Substitutions in a minibinder against an HPt domain-containing protein

The starting design is a helical minibinder of 81 residues, set against an HPt domain-containing protein from Paracoccaceae. All structures and binding outcomes here are computed, not measured.

Target sequence, possibly one domain of the protein: MAQVSRLRCDEAMALDPARLVVLYAELGQDAAERVISAAMEDLAGHLNMLEDAATIGHRTRLRRTIAEICVLAEQVGLTSMVRVARHLAQCVEQDDPIAQSAVMARLGRIAERSLTEVWDLGDLSS

Starting design: SKRKLVELLLKVMGFYGDRDIFDALLDKLDAQKLKILFRRLIRIKKKSGMTSESEAKELLAEFDELFEEVVANDDDDDEDV

The predicted pose of the binder on its target:
């Protein structure tokens, strides 16, 4: 039977645990947590700007905001978010509004899960 | 020793044999911080389906055993490598 150990990490995983090890090794626990928290705040802001840009149809802002999301997500190891944001960029370039809407909804769900997982990490520190 | 904690952590994460990461973790994290990080890593792997509940429990127990050995031997500080 196909196994749960390999089950759908692409959408469920908010933070790549291997990237977390690298961040802690480079910065130490306190600095790594501050970098992750700052990146998540910046991501939340860019996700709001993405929704605004999509609502008013501002394609240049849409492209730029997606690129910023990719940079921030890649910096902290949010692998699923990078993949979905790149897919969104493709939808925008292909002018496919149905796919764009669906992919934006996926990105929103991944962002919510990312915030939840970062919050859970903070609880363990207390 | 603390080295054994880092070795187990890196083995579980697939960084086995990566001397640069090994040395950095030894330098940056004390045993308490390694325990916190390890528990976070196992929790993430379990939630993502990368490890089973029983496997996670065994890994945490193995780490805790090594951790207790380190704490018991180095109450004041850990000057050993």
């Amino acid at each position: 039977m196909a196994q749960v150990s390999r089950l759908r990490c692409d959408e469920a995983m908010a933070l790549d645990p291997a990237r977390l090890v690298v961040l802690y090794a480079e910065l130490g626990q306190d600095a790594a947590e501050r970098v992750i928290s700052a990146a998540m705040e910046d991501l939340a802001g860019h996700l709001n700007m993405l929704e605004d840009a999509a609502t008013i149809g501002h394609r240049t802002r849409l492209r730029r905001t997606i690129a910023e999301i990719c940079v921030l997500a890649e910096q902290v190891g949010l692998t699923s978010m990078v993949r979905v944001a790149r897919h969104l960029a493709q939808c925008v370039e292909q002018d496919d509004p149905i796919a764009q809407s669906a992919v934006m909804a996926r990105l929103g769900r991944i962002a919510e899960r990312s915030l939840t997982e970062v919050w859970d990490l903070g609880d363990l520190s207390s | 020793s603390k080295r054994k904690l880092v070795e187990l952590l890196l083995k579980v994460m697939g960084f086995y044999g990566d001397r640069d990461i090994f040395d950095a973790l030894l330098d940056k994290l004390d045993a308490q911080k390694l325990k916190i990080l390890f528990r976070r890593l196992i929790r993430i792997k379990k939630k993502s389906g990368m490890t089973s509940e029983s496997e996670a429990k065994e890994l945490l127990a193995e780490f805790d055993e090594l951790f207790e050995e380190v704490v018991a031997n180095d109450d004041d500080d850990d000057e050993d490598v």

The binder's L9 and M13 in helix 1, F15 in the following loop, A24 and L25 in helix 2, and L37, L41 and I44 in helix 3 cover a largely nonpolar face of the target helix, from P17 to A25. Beside this patch, binder R40 reaches target Y24, E33, L121, L124 and S125. Each step starts from the best design so far, and only improvements are carried forward.

Step 1. The predicted verdict on R to K at position 43 with S to N at position 48 is improved binding. In helix 3, K43 trades arginine's contact with target L124 for a hydrogen bond to the backbone of D120. Where serine touched target M13, N48 meets A14 and hydrogen-bonds to the backbone of L15. Binder K47 also gains contact with target E117. Either new bond could help, and both substitutions are kept.

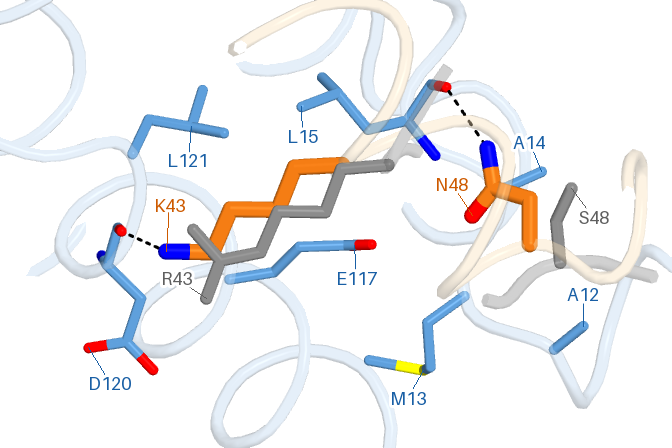
S to N at position 48 and R to K at position 43 near target A14, L15 and D120, with old side chains gray, new ones orange and target residues blue. Dashes in these pictures mark polar contacts in a single prediction; the description keeps to bonds found in a majority of the models.

Step 2. After K to P at position 47, modelled binding is far worse than that of the best design so far. The lysine lies against target E117 and forms a salt bridge with D120, whereas the variant cannot be placed reliably. Proline removes the charge and probably distorts helix 3.

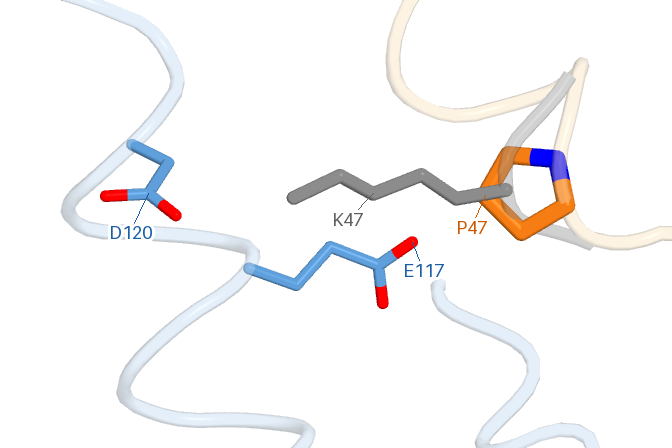
K to P at position 47, overlaid on the earlier pose beside target E117 and D120.

Step 3. For F to V at position 15 with K to R at position 28, the prediction is a loss of affinity. The phenylalanine covers target A18, V21 and V22, but valine reaches only A18. R28 exchanges contact with target G28 for hydrogen bonds to the backbone of A25 and E26, and binder M50 meets target M13. The lost nonpolar cover may outweigh these gains, though neither substitution is tested alone.

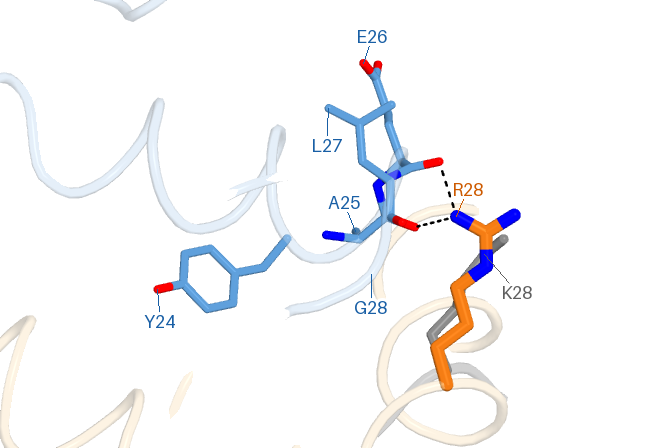
K to R at position 28, with target A25, E26 and G28.

Step 4. The computed verdict on F to Q at position 15 with I to L at position 44 is much weaker binding. No dependable complex emerges. Glutamine puts a polar group where the ring covered nonpolar surface, and leucine reshapes a side chain that fitted against target L15, P17 and L121. Either could be responsible.

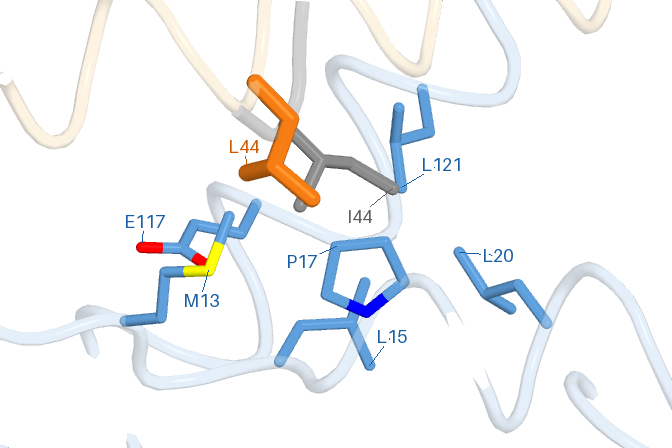
I to L at position 44, among target L15, P17 and L121.

Step 5. With L to I at position 37, predicted binding is on par with that of the best design so far. Isoleucine keeps the contact with target Y24 and adds Q29, while binder R40 loses its hydrogen bond to Y24. A nonpolar residue of equal size seems tolerated, but leucine stays.

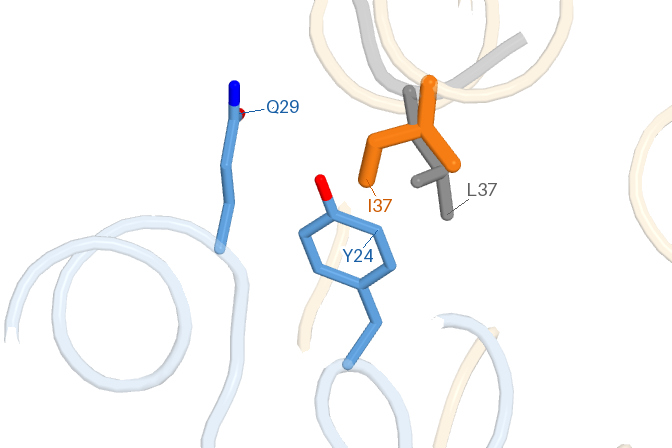
L to I at position 37, beside target Y24 and Q29.

Step 6. For K to Y at position 28 with K to R at position 47, the expected outcome is a large loss of affinity. Tyrosine extends the helix 2 contact from target G28 to A25 and L27. Arginine, like lysine, touches target E117 and pairs with D120. These contacts do not explain the drop.

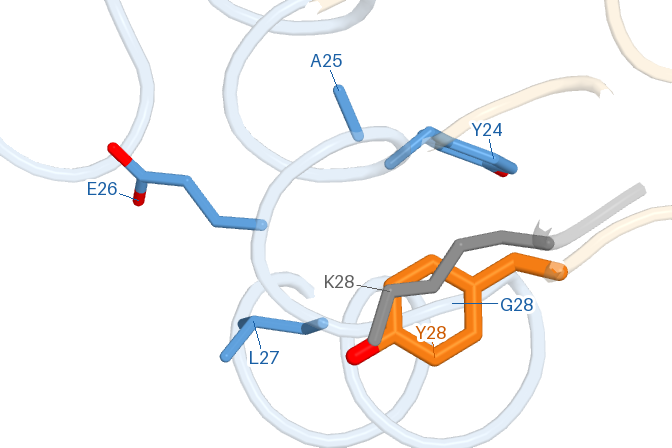
K to Y at position 28, with target A25, L27 and G28.

Step 7. L to D at position 41 sharply worsens predicted binding. The leucine sits in helix 3 against target P17 and V21, and the variant has no trustworthy placement. Burying a carboxylate there would strip away its water without supplying a partner, a likely reason for the loss.

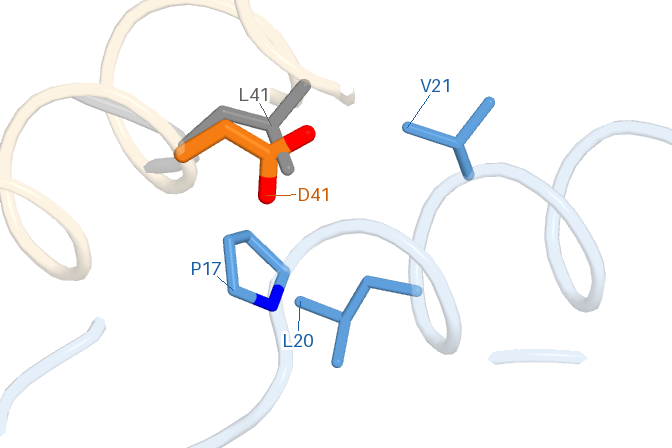
L to D at position 41, overlaid on the earlier pose near target P17, L20 and V21.

Step 8. After K to H at position 47, computed binding falls below that of the best design so far. Histidine touches target M13 and hydrogen-bonds to E117, and binder K28 gains a bond to the backbone of target E26. However, the salt bridge to target D120 is gone, suggesting that a short, mostly neutral ring serves this acidic patch less well.

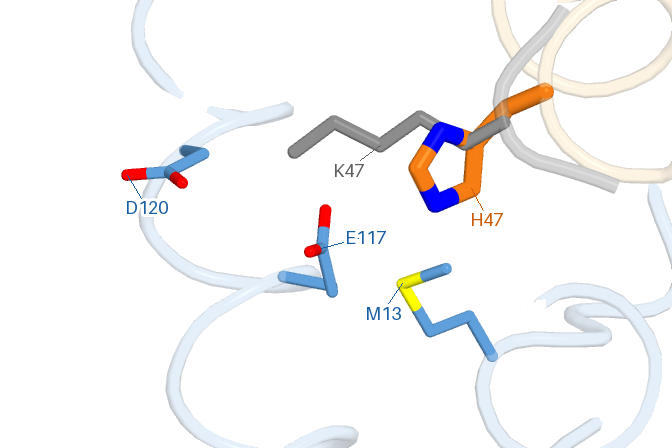
K to H at position 47, with target M13, E117 and D120.

Step 9. For L to V at position 29, the prediction is lower affinity. This loop leucine only grazes target Y24, G28 and Q29, and valine rests against Y24 and Q29. Binder K28 gains a bond to the backbone of target E26, but R40 loses its salt bridge to target E33 and K47 its contact with target E117. The cost may therefore be indirect.

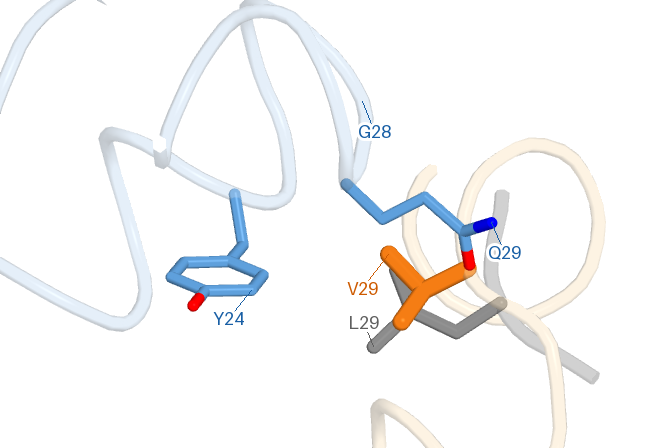
L to V at position 29, beside target Y24, G28 and Q29.

Step 10. The modelled verdict on K to E at position 33 is improved binding. Both side chains lie against target Q29 from helix 3, so the contacts offer no explanation. Removing a positive charge from a helix rich in lysine and arginine may help. The substitution is kept, and both chains now have an E33.

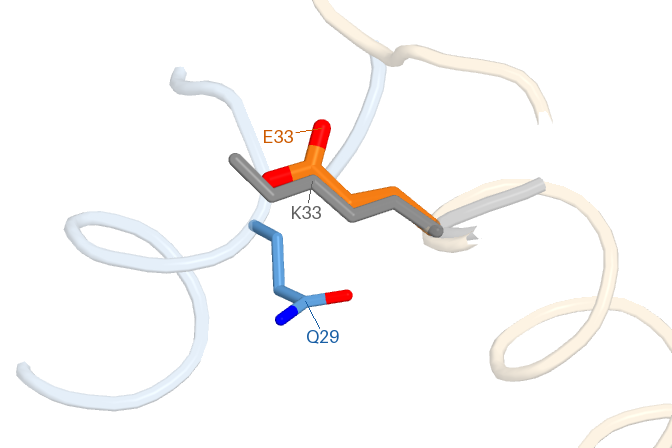
K to E at position 33, next to target Q29.

Step 11. With R to K at position 40, predicted binding surpasses that of the best design so far. Lysine keeps the salt bridge to target E33, the hydrogen bond to Y24 and the contacts with L121 and L124. It bonds to target S125 in place of the L121 backbone, while binder K43 settles against L121. The smaller charged group may fit this polar cluster better, and it is carried forward.

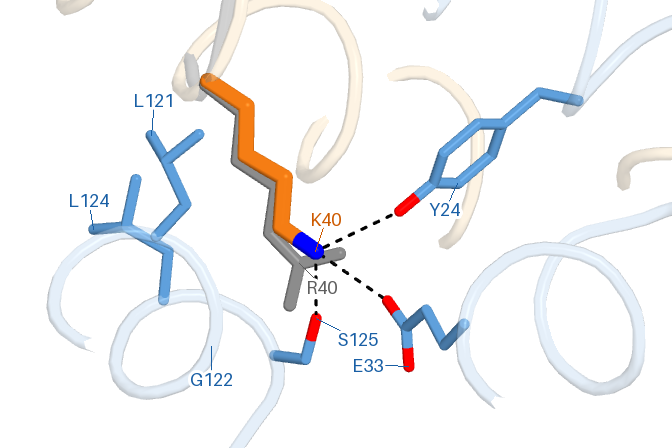
R to K at position 40, among target Y24, E33, L121 and S125.

Step 12. For L to V at position 37, the computed outcome is a loss of affinity. Valine touches target Q29 as well as Y24. That tyrosine gains binder L25 but loses L29 and its hydrogen bond with K40, while binder K47 gains a salt bridge to target D120. Isoleucine gives up the equivalent hydrogen bond without penalty in step 5, so valine's smaller size may matter more.

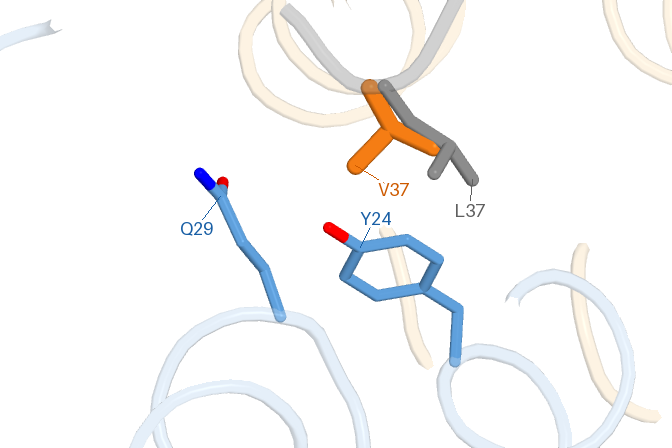
L to V at position 37, beside target Y24 and Q29.

Step 13. M to K at position 13 with L to Q at position 41 greatly weakens modelled binding. Both original residues cover target P17 and V21, with methionine also reaching A18, and the variant finds no reliable arrangement. Polar groups probably suit this patch poorly, although their separate effects are unknown.

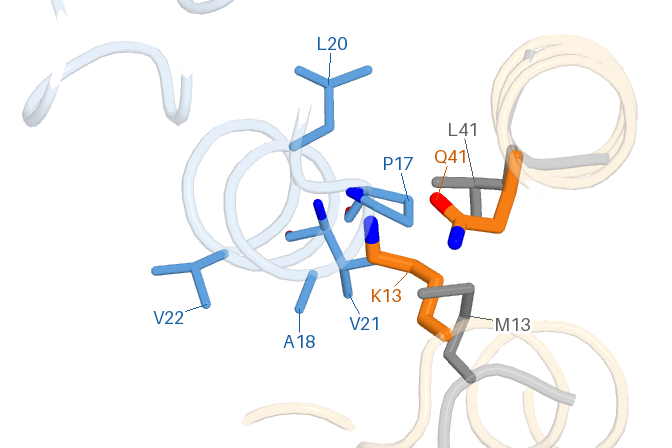
M to K at position 13 and L to Q at position 41, overlaid on the earlier pose near target P17, A18 and V21.

Step 14. After I to N at position 36, binding is predicted to be worse than in the best design so far. Isoleucine only brushes target Q29, L124 and S125, and asparagine brushes the first two. Such faint contacts explain little; asparagine's lower tendency to form helices may unsettle helix 3.

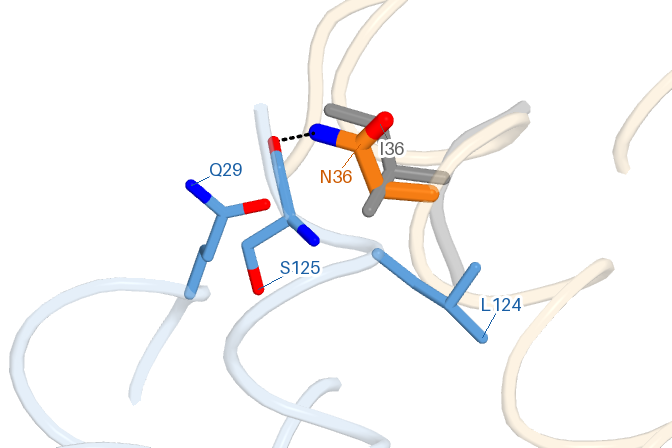
I to N at position 36, with target Q29, L124 and S125.

Step 15. For A to T at position 24 with I to K at position 36, the prediction is a steep loss of affinity. Threonine meets target A25 as alanine does, and lysine retains only a glancing contact with target Q29. The contacts leave the size of the loss unexplained, though step 14 also suggests that I36 is worth keeping.

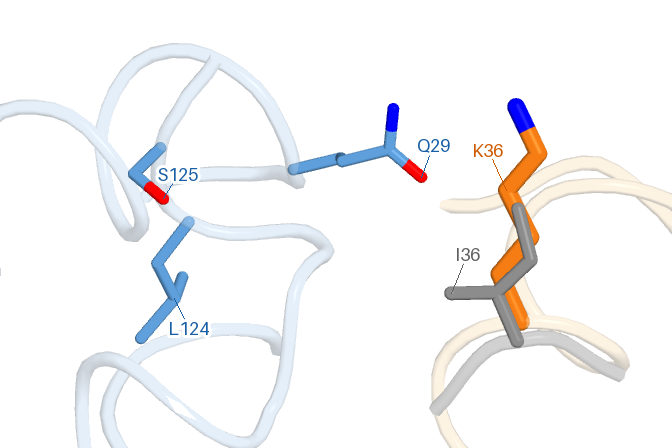
I to K at position 36, with target Q29, L124 and S125.

Step 16. The computed verdict on L to F at position 37 with R to G at position 39 is weaker binding. Phenylalanine reaches beyond target Y24 to L20 and V21, while glycine gives up a light touch on L124. Binder L25 gains target Y24 and K47 pairs with D120, but K40 loses both hydrogen bonds and K43 leaves target L121. The ring may crowd K40, or glycine may loosen the helix.

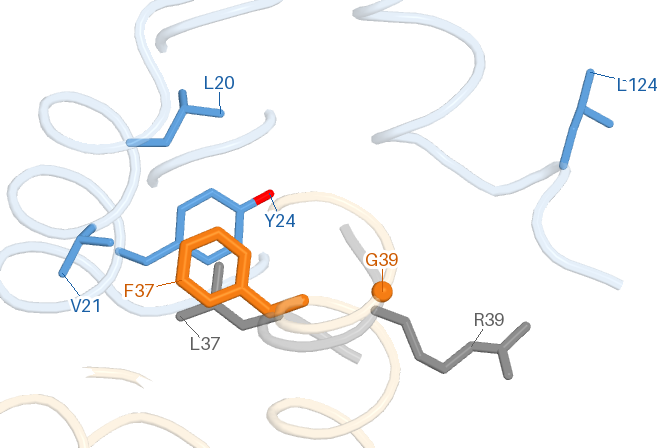
L to F at position 37 and R to G at position 39, with target L20, V21, Y24 and L124.

Step 17. With L to N at position 10 and E to Q at position 33, expected binding roughly matches that of the best design so far. Position 10 loses a marginal contact with target V21, which binder L25 now touches. Glutamine stays against target Q29 without glutamate's like charge near target D30. A negative charge here seems dispensable, unless the two effects cancel. Neither substitution is kept.

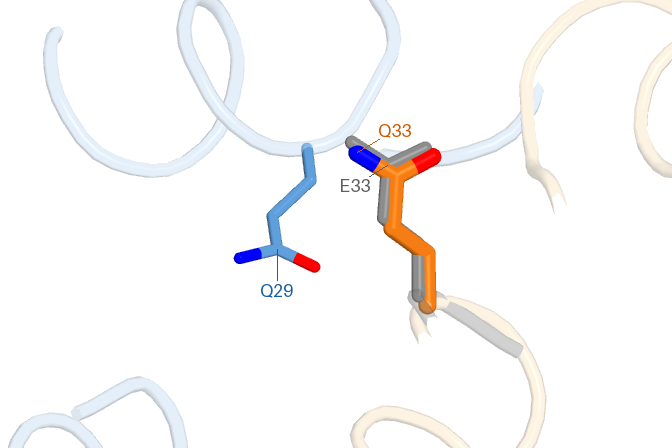
E to Q at position 33, next to target Q29.

Step 18. For F to Y at position 15 with K to Q at position 40, the modelled outcome is a large loss of affinity. Tyrosine preserves the contacts with target A18 and V21. Glutamine still hydrogen-bonds to target Y24 and S125 and adds the L121 backbone, but cannot form the salt bridge to target E33. The missing charge is a plausible cause, though tyrosine's hydroxyl may contribute.

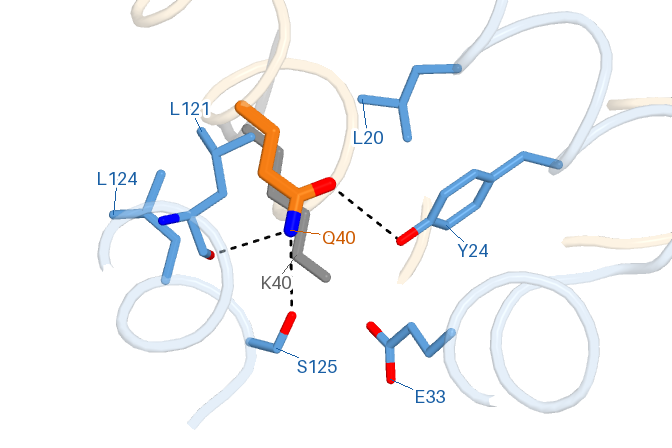
K to Q at position 40, among target Y24, E33, L121 and S125.

Step 19. K to H at position 40 severely worsens predicted binding. Histidine remains against target L121 and L124 but loses the salt bridge to E33 and the hydrogen bonds to Y24 and S125. This lone substitution supports the inference that the site needs both reach and positive charge.

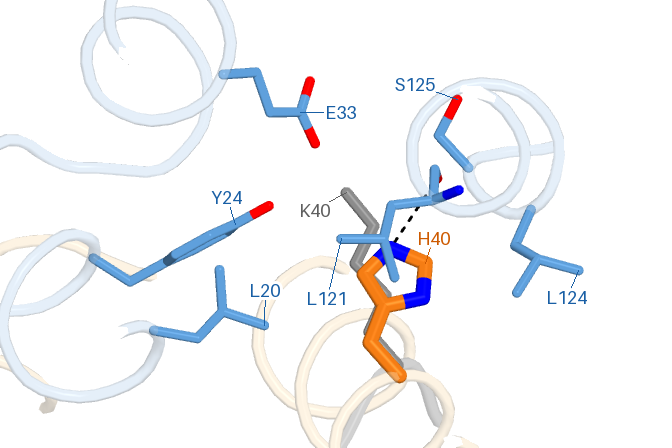
K to H at position 40, among target Y24, E33, L124 and S125.

The best design overall comes from step 11 and is predicted to bind far better than the start, with a confidently modelled interface. It carries K to E at position 33, R to K at positions 40 and 43, and S to N at position 48.

Final design: SKRKLVELLLKVMGFYGDRDIFDALLDKLDAQELKILFRKLIKIKKKNGMTSESEAKELLAEFDELFEEVVANDDDDDEDV

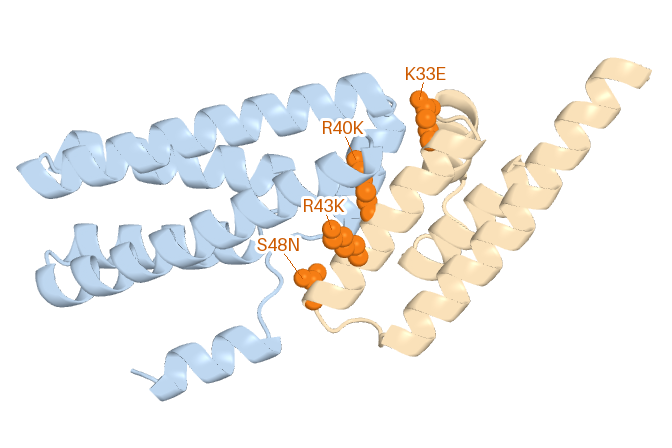
The final complex, with the target pale blue, the binder pale orange and side chains that differ from the start as orange spheres.

The predictions favor a binder that covers the target's P17, A18 and V21 patch with nonpolar side chains, here M13, F15, L41 and I44. Only L41 is tested alone, so the evidence for the others is less direct. Against target Y24, they favor leucine or isoleucine at position 37 and leucine over valine at 29.

Around that patch, they favor lysine at 40 to link target E33, Y24 and S125, and lysine at 47 facing target E117 and D120. Binder K43 and N48 are favored as a pair. Position 33 does better with glutamate than lysine, and glutamine may serve too.

The predictions argue against polar residues on the nonpolar patch, losing the charge at 40 or 47, replacing I36 with a polar residue, and putting proline in helix 3. Larger side chains at 28 and 37 also call for caution, since the variants carrying them add contacts yet are predicted to bind less well.